A leucine near the end of a helix stood out at this site, its greasy side chain flanked by glutamates and glutamines. The helix ran into a proline-bearing loop and then a strand. The target was a DUF4936 family protein from Polynucleobacter, possibly a single domain of it, and the binder was a nanobody. Every structure and every verdict on binding here came from computation, not measurement.

Target: MTLYVYFKFFVSDHPMIAGSIREMQEQLLLEYPSLNCDLLKRPHADEEGRETWMEVYRGVASEPSQFIERLKELAFKNDLPQPRRNEIFISID

Starting nanobody: EVQLVESGGGLVQPGGSLRLSCAASGRLFSNYISGWFRQAPGKGRELVASISSSGSLTYYPDSVEGRFTISRDNAKRMVYLQMNSLRAEDTAVYYCAATAPAYTTGAYAYWGQGTQVTVSS

Modelled complex:
């Protein structure tokens, strides 16, 4: 199962966001030893100047609701841009 | 590539203490999250402590919180686990482990061979 979390924002509103997300993801890696994280973005901002970033989480155990709730808690503590959109995908096989 | 070697296991009485050491060889140890896992006979491997690459963040499950302390010395390429107030249920093989570098793949890619800890009167 893979969780995708993405959001649009103006970088000037969140100048330290990359560091904040990396610290959040490091904390999650400490708590979830099967977890894999990634942080991606679209190559260009939209016509309004907003960037789109995407967090990727793999290796969440059989209890993904606990992970999603913990992720929501940490995202709030780090004042990450809102709204955050979640999409869950599973392997076809 | 990182190689990990544990030491410091042994037999100890309930209530006693042990300090496990993990020596890392290879490059860029200071870039890796490190952890200690244990596996009792007939049970799955479980995380008992983890520490961020800088050493600034730690995590402990409830079963060992307040009794175990993880630390690291990046200059010496060492990770330590101080175990206090040991109980019979702490008896297990203890493994040192480290993540792959950066935010790419796999939480814990490198594992030591393990060291036995036995808590018995």
């Amino acid at each position: 199962m893979t969780l995708y979390v993405y959001f649009k924002f103006f970088v000037s509103d969140h100048p330290m966001i990359a560091g904040s997300i990396r610290e959040m993801q490091e904390q999650l890696l400490l708590e979830y030893p099967s977890l894999n994280c990634d942080l991606l973005k679209r190559p260009h901002a939209d016509e309004e100047g907003r960037e789109t970033w995407m967090e990727v989480y793999r290796g969440v155990a059989s209890e993904p609701s606990q992970f999603i709730e913990r992720l929501k808690e940490l995202a709030f503590k780090n004042d990450l841009p809102q709204p955050r959109r979640n999409e869950i995908f599973i392997s076809i096989d | 590539e990182v190689q990990l070697v544990e030491s410091g296991g042994g037999l100890v009485q309930p209530g006693g203490s042990l300090r496990l050491s993990c020596a890392a060889s290879g490059r860029l140890f200071s870039n890796y999250i490190s952890g200690w896992f244990r596996q009792a006979p007939g049970k799955g491997r479980e995380l008992v402590a983890s520490i961020s690459s800088s050493g600034s963040l730690t995590y402990y499950p409830d079963s060992v919180e307040g009794r175990f302390t993880i630390s690291r010395d990046n200059a010496k390429r060492m990770v330590y686990l101080q175990m206090n107030s040991l109980r019979a249920e702490d008896t297990a093989v203890y493994y040192c482990a480290a993540t792959a570098p950066a935010y790419t793949t796999g939480a814990y890619a490198y594992w030591g061979q393990g060291t036995q800890v036995t808590v018995s009167s």

Numbering is sequential along each chain, without an antibody scheme. The leucine was target L30, and the nanobody's CDR2 loop lay against it and nearby E26. Framework residues F37 and L47 met target P33, while CDR3 reached from target Q25 to N36. This design was the first running best.

## Trial 1

The S50T+Y103F+G106Y variant, modelled with the target, was seemingly a far weaker binder. Binder S50 had hydrogen-bonded to the backbone of target L30, Y103 had rested on target Q25, and G106's backbone had bonded to target N36. No reliable pose emerged, so the damage could not be traced to one change.

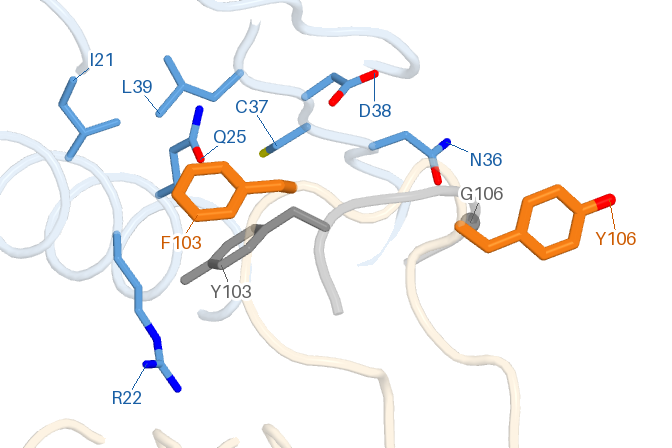
Y103F and G106Y near target Q25 and N36, with old side chains gray, new ones orange and target residues blue. The close-ups each come from a single predicted structure, whose polar contacts are dashed; the text goes by what most predictions agree on, which may be fewer bonds.

## Trial 2

Relative to the running best, Y59L+A107S+Y108V greatly weakened the predicted association. Binder Y59 had covered target L30 and E31, while A107 and Y108 had met target P33. Losing two broad aromatic rings may have cost too much surface, but the complex was too uncertain to tell.

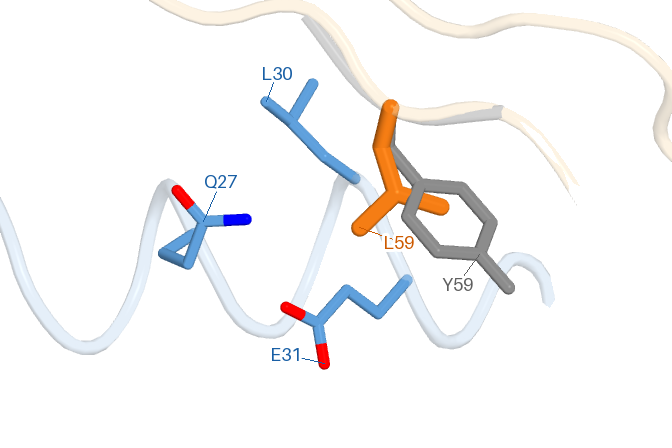
Y59L, laid onto the earlier pose, beside target L30 and E31.

## Trial 3

Were the binder to take on S53Q+Y59Q, the expected result would be a large loss of binding. In CDR2, S53 had bonded through its backbone to target E26. Glutamine at 59 would cover target L30 poorly compared with a ring, though no dependable pose was available to confirm this.

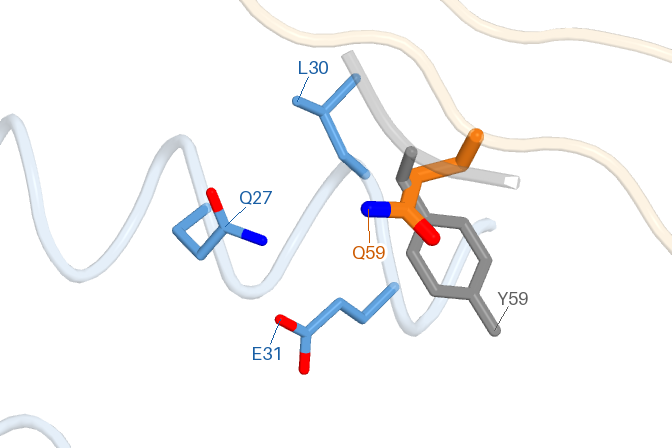
Y59Q near target Q27, L30 and E31.

## Trial 4

Per the model, S50Y+L57M+T58V probably impaired recognition severely. Binder L57 and T58 had only grazed the target helix, whereas S50 had sat snugly against target L30. A tyrosine might not fit there, and the variant found no convincing placement.

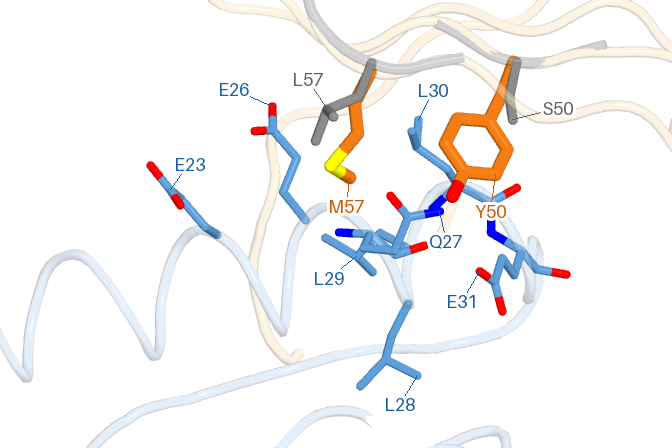
S50Y and L57M, laid onto the earlier pose, near target E26, Q27 and L30.

## Trial 5

According to the prediction, T58N+Y103S made the binder no better or worse at holding the target. Position 58 stayed peripheral. Serine at 103 gave up the tyrosine's contact with target Q25 and merely brushed L29, suggesting that the ring contributed little at this stage.

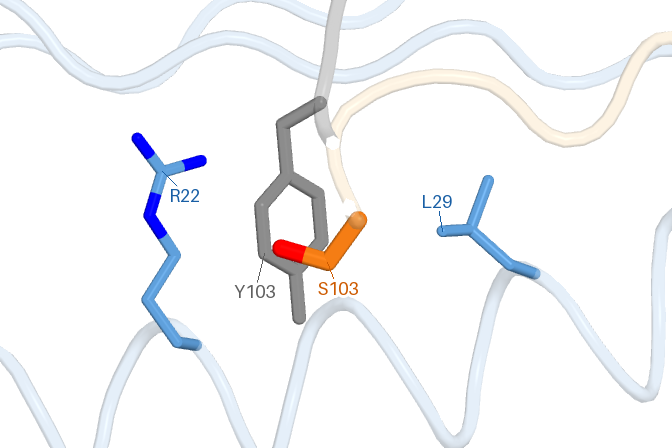
Y103S near target R22 and L29, with the old binder laid onto the new pose.

## Trial 6

The modelled I51Y+S52R variant appeared to be a much weaker binder. Binder I51 had scarcely reached target L30, and S52 had lain against target E26. An arginine might have been expected to pair with that glutamate, but these two bulky CDR2 changes together left no trustworthy pose.

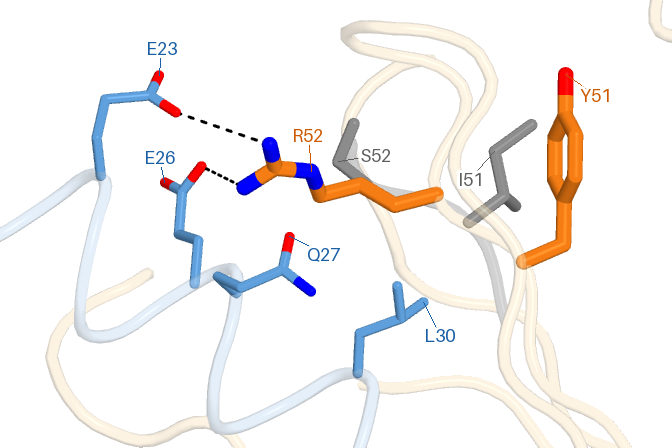
S52R and I51Y near target E26 and L30.

## Trial 7

Compared with the running best, S50M+Y103E+A107Y sharply weakened the computed association. Small binder residues against target L30 and P33 became large ones, and an acid replaced the ring beside target Q25. Crowding or repulsion from nearby target acids was plausible, but the pose was unresolved.

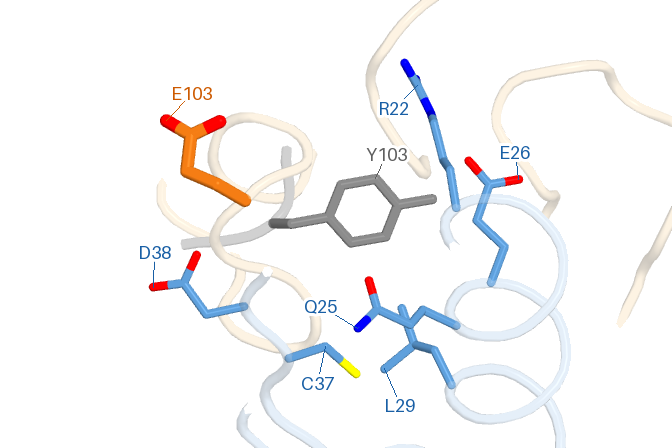
Y103E near target Q25, E26 and D38.

## Trial 8

Adopting A107G would bring essentially no change in predicted binding. The CDR3 alanine had nestled against target P33 and S34, and glycine only skimmed that loop. Its methyl group seemed dispensable.

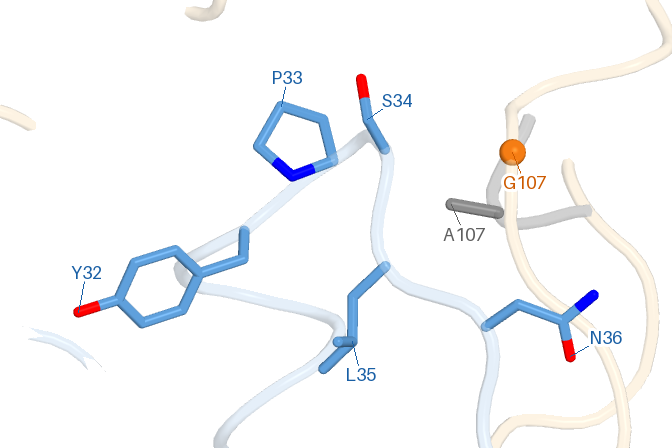
A107G beside target P33, S34 and L35.

## Trial 9

In the model, T58M probably left recognition intact. Both threonine and methionine made only glancing contact with target L30, so the longer hydrophobic chain found nothing more to hold.

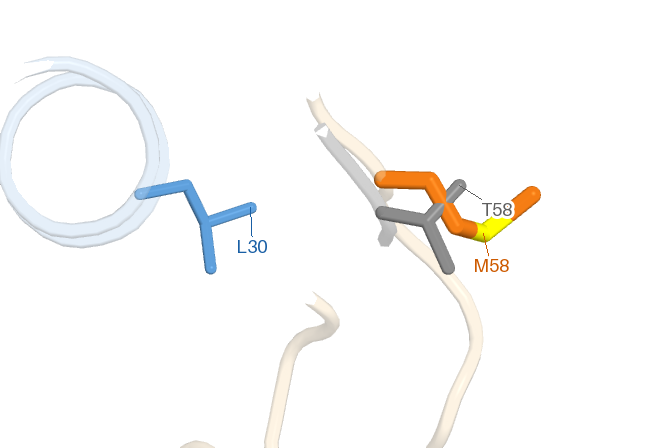
T58M near target L30.

## Trial 10

By the prediction, S50W made the binder far worse at holding the target, and no credible pose remained. This change isolated position 50. Tryptophan lacked the hydroxyl suited to bonding with target L30's backbone and was probably too large. Threonine, tyrosine and methionine had fared similarly, although alongside other changes.

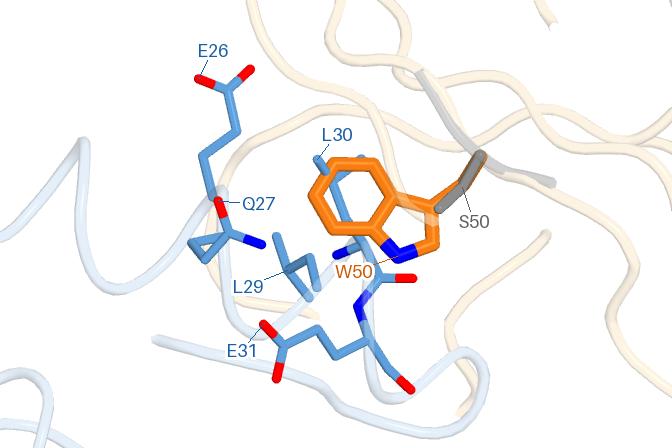
S50W, laid onto the earlier pose, near target L29 and L30.

## Trial 11

Modelled in the complex, the A102N+G106S+A107G variant seemed no different as a binder. CDR3 position 102 stayed clear of the target, and G107 again skimmed the target loop. Serine at 106 leaned on target N36 in place of glycine's backbone hydrogen bond, apparently an even trade.

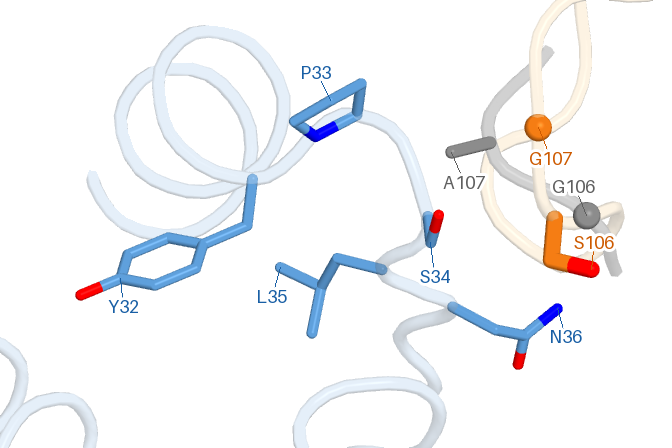
A107G and G106S beside target P33 and N36.

## Trial 12

Against the running best, Y32F+S52L strengthened the predicted association and was carried forward. In CDR1, F32 lay against target E26, where the tyrosine had made no lasting contact. Binder L52 kept serine's contact with E26 and added target L30, onto which binder L57 also settled. Better burial of that leucine was a likely reason, though neither change was tested alone.

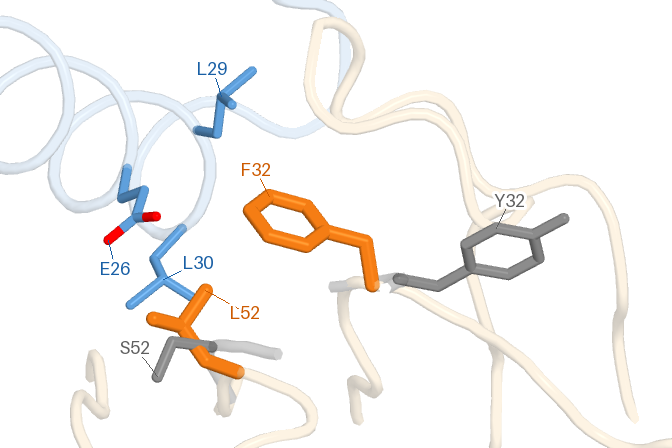
S52L and Y32F near target E26, L29 and L30.

## Trial 13

Taking on T99R+T105A+G106P would improve binding, by the model's estimate, and this variant became the running best. Binder T99 had made no steady contact, but the longer arginine hydrogen-bonded to the backbone of target L35. Proline at 106 lost glycine's backbone bond to that residue and, like A105, only brushed target N36.

Binder Y103 gained contact with target C37 and A107 with target S34, while F32 left target E26 and I33 left target L30. Proline may have stiffened CDR3 in a useful shape, but the credit belonged to the three changes together.

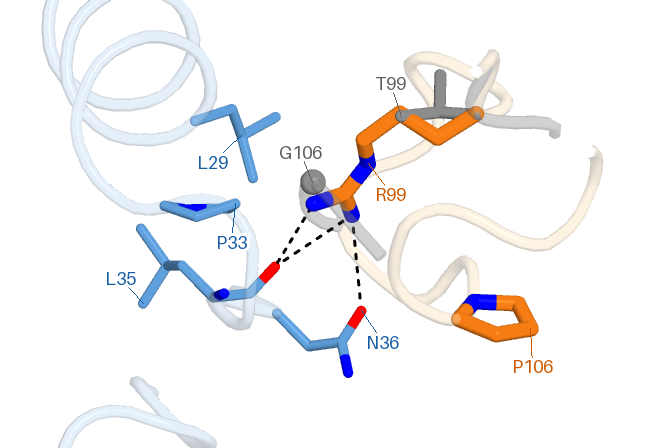
G106P and T99R near target L35 and N36, with the old binder laid onto the new pose.

## Trial 14

The model indicated that A107G probably enhanced recognition, and the change was kept. Alanine had pressed on target S34, whereas glycine lightly touched target P33 and L35, so the contacts did not explain the gain. The same change had been neutral in trial 8. Perhaps glycine's flexibility mattered only once a proline preceded it.

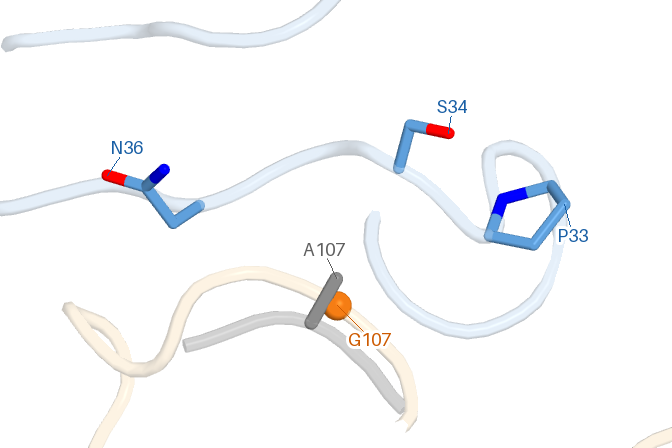
A107G near target P33, S34 and N36.

## Trial 15

As predicted, P101D+T104S+A109V left the binder about equally good at holding the target. Binder D101 formed a new salt bridge with target R22 but sat near the like charge of target E26. Binder S104 kept the backbone pairing with target C37 and added bonds to N36 and D38, while V109 stayed out of contact. Binder Y103 shifted toward the strand and lost its bond to target E26. Gains and losses may have cancelled, and the running best stood.

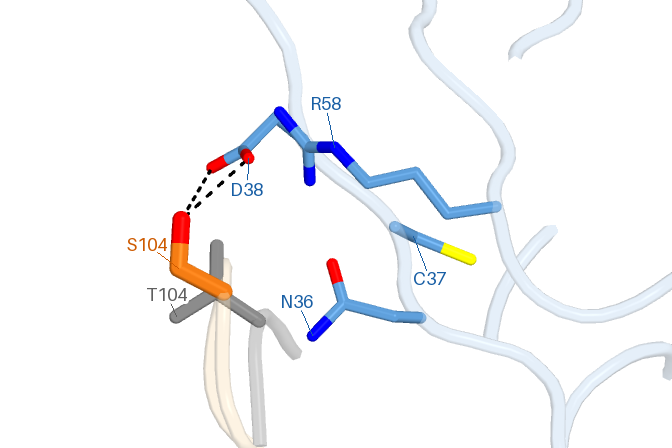
T104S near target N36, C37 and D38.

## Trial 16

The L52S+T104S+P106S variant was, in the model, seemingly a weaker binder. Serine at 52 hardly reached target E26 and L30, and binder L57 slipped off L30, although I33 regained it. Position 106 still brushed target N36, but S104 lost the strand and Y103 lost its hold on target Q25 and E26. Both CDR2 and CDR3 appeared to loosen.

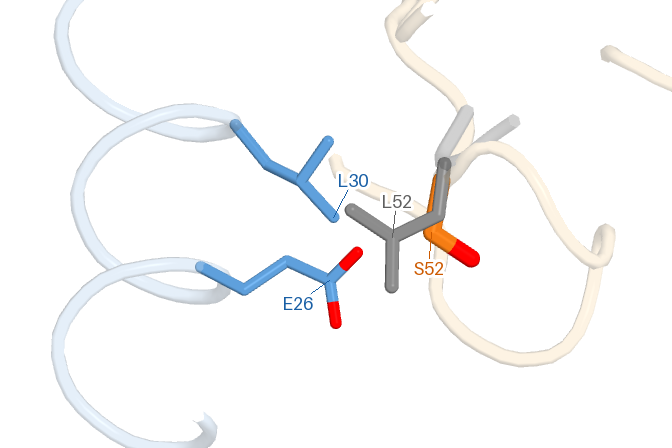
L52S near target E26 and L30.

## Trial 17

Set against the running best, I51L+Y59H+Y108A drastically weakened the predicted association, leaving no reliable pose. Binder I51 had been marginal, but Y59 had covered target L30 and E31, and Y108 target P33. Shrinking both tyrosines plausibly uncovered these hydrophobic patches.

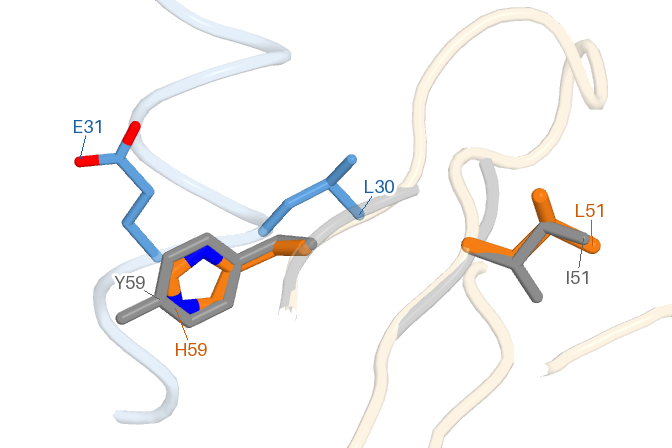
Y59H and I51L, laid onto the earlier pose, near target L30 and E31.

## Trial 18

With T104S alone, the expected result was no real change in binding. Serine lost threonine's contact with target D38 but preserved the backbone pairing with target C37. The loss in trial 16 therefore probably required its changes at 52 or 106.

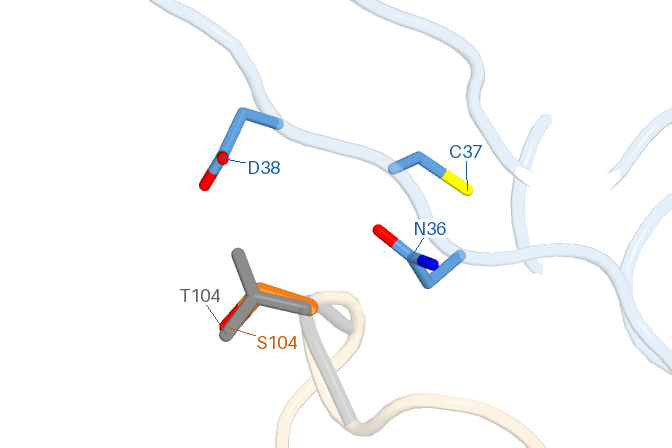
T104S near target N36, C37 and D38.

## What the target wants

The best design came from trial 14 and carried Y32F+S52L+T99R+T105A+G106P+A107G. It was predicted to bind far better than the start, with a confidently modelled interface.

Final nanobody: EVQLVESGGGLVQPGGSLRLSCAASGRLFSNFISGWFRQAPGKGRELVASILSSGSLTYYPDSVEGRFTISRDNAKRMVYLQMNSLRAEDTAVYYCAARAPAYTAPGYAYWGQGTQVTVSS

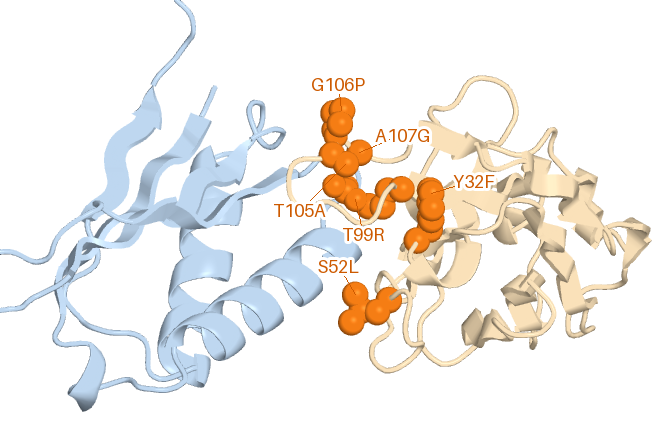
The final complex, target pale blue and binder pale orange, with changed side chains as orange spheres.

The predictions favored enclosing target L30 with hydrophobic residues, here binder L52, L57 and Y59, around a small S50 that hydrogen-bonded to its backbone. Target P33 was covered by binder F37, L47 and Y108, and target L29 by I33.

In CDR3, they favored a long donor, R99, reaching target L35's backbone, together with proline at 106 and glycine at 107. Binder Y103 spanned helix and strand, bonding to target E26 and joining T104 in backbone pairing with target C37. Serine also served at 104, and position 58 tolerated varied side chains.

The predictions argued against bulk at binder position 50 and, less directly, against replacing Y59 or Y108, which were only ever changed in combination. Extra polar contacts near target R22 and D38 brought no net predicted gain.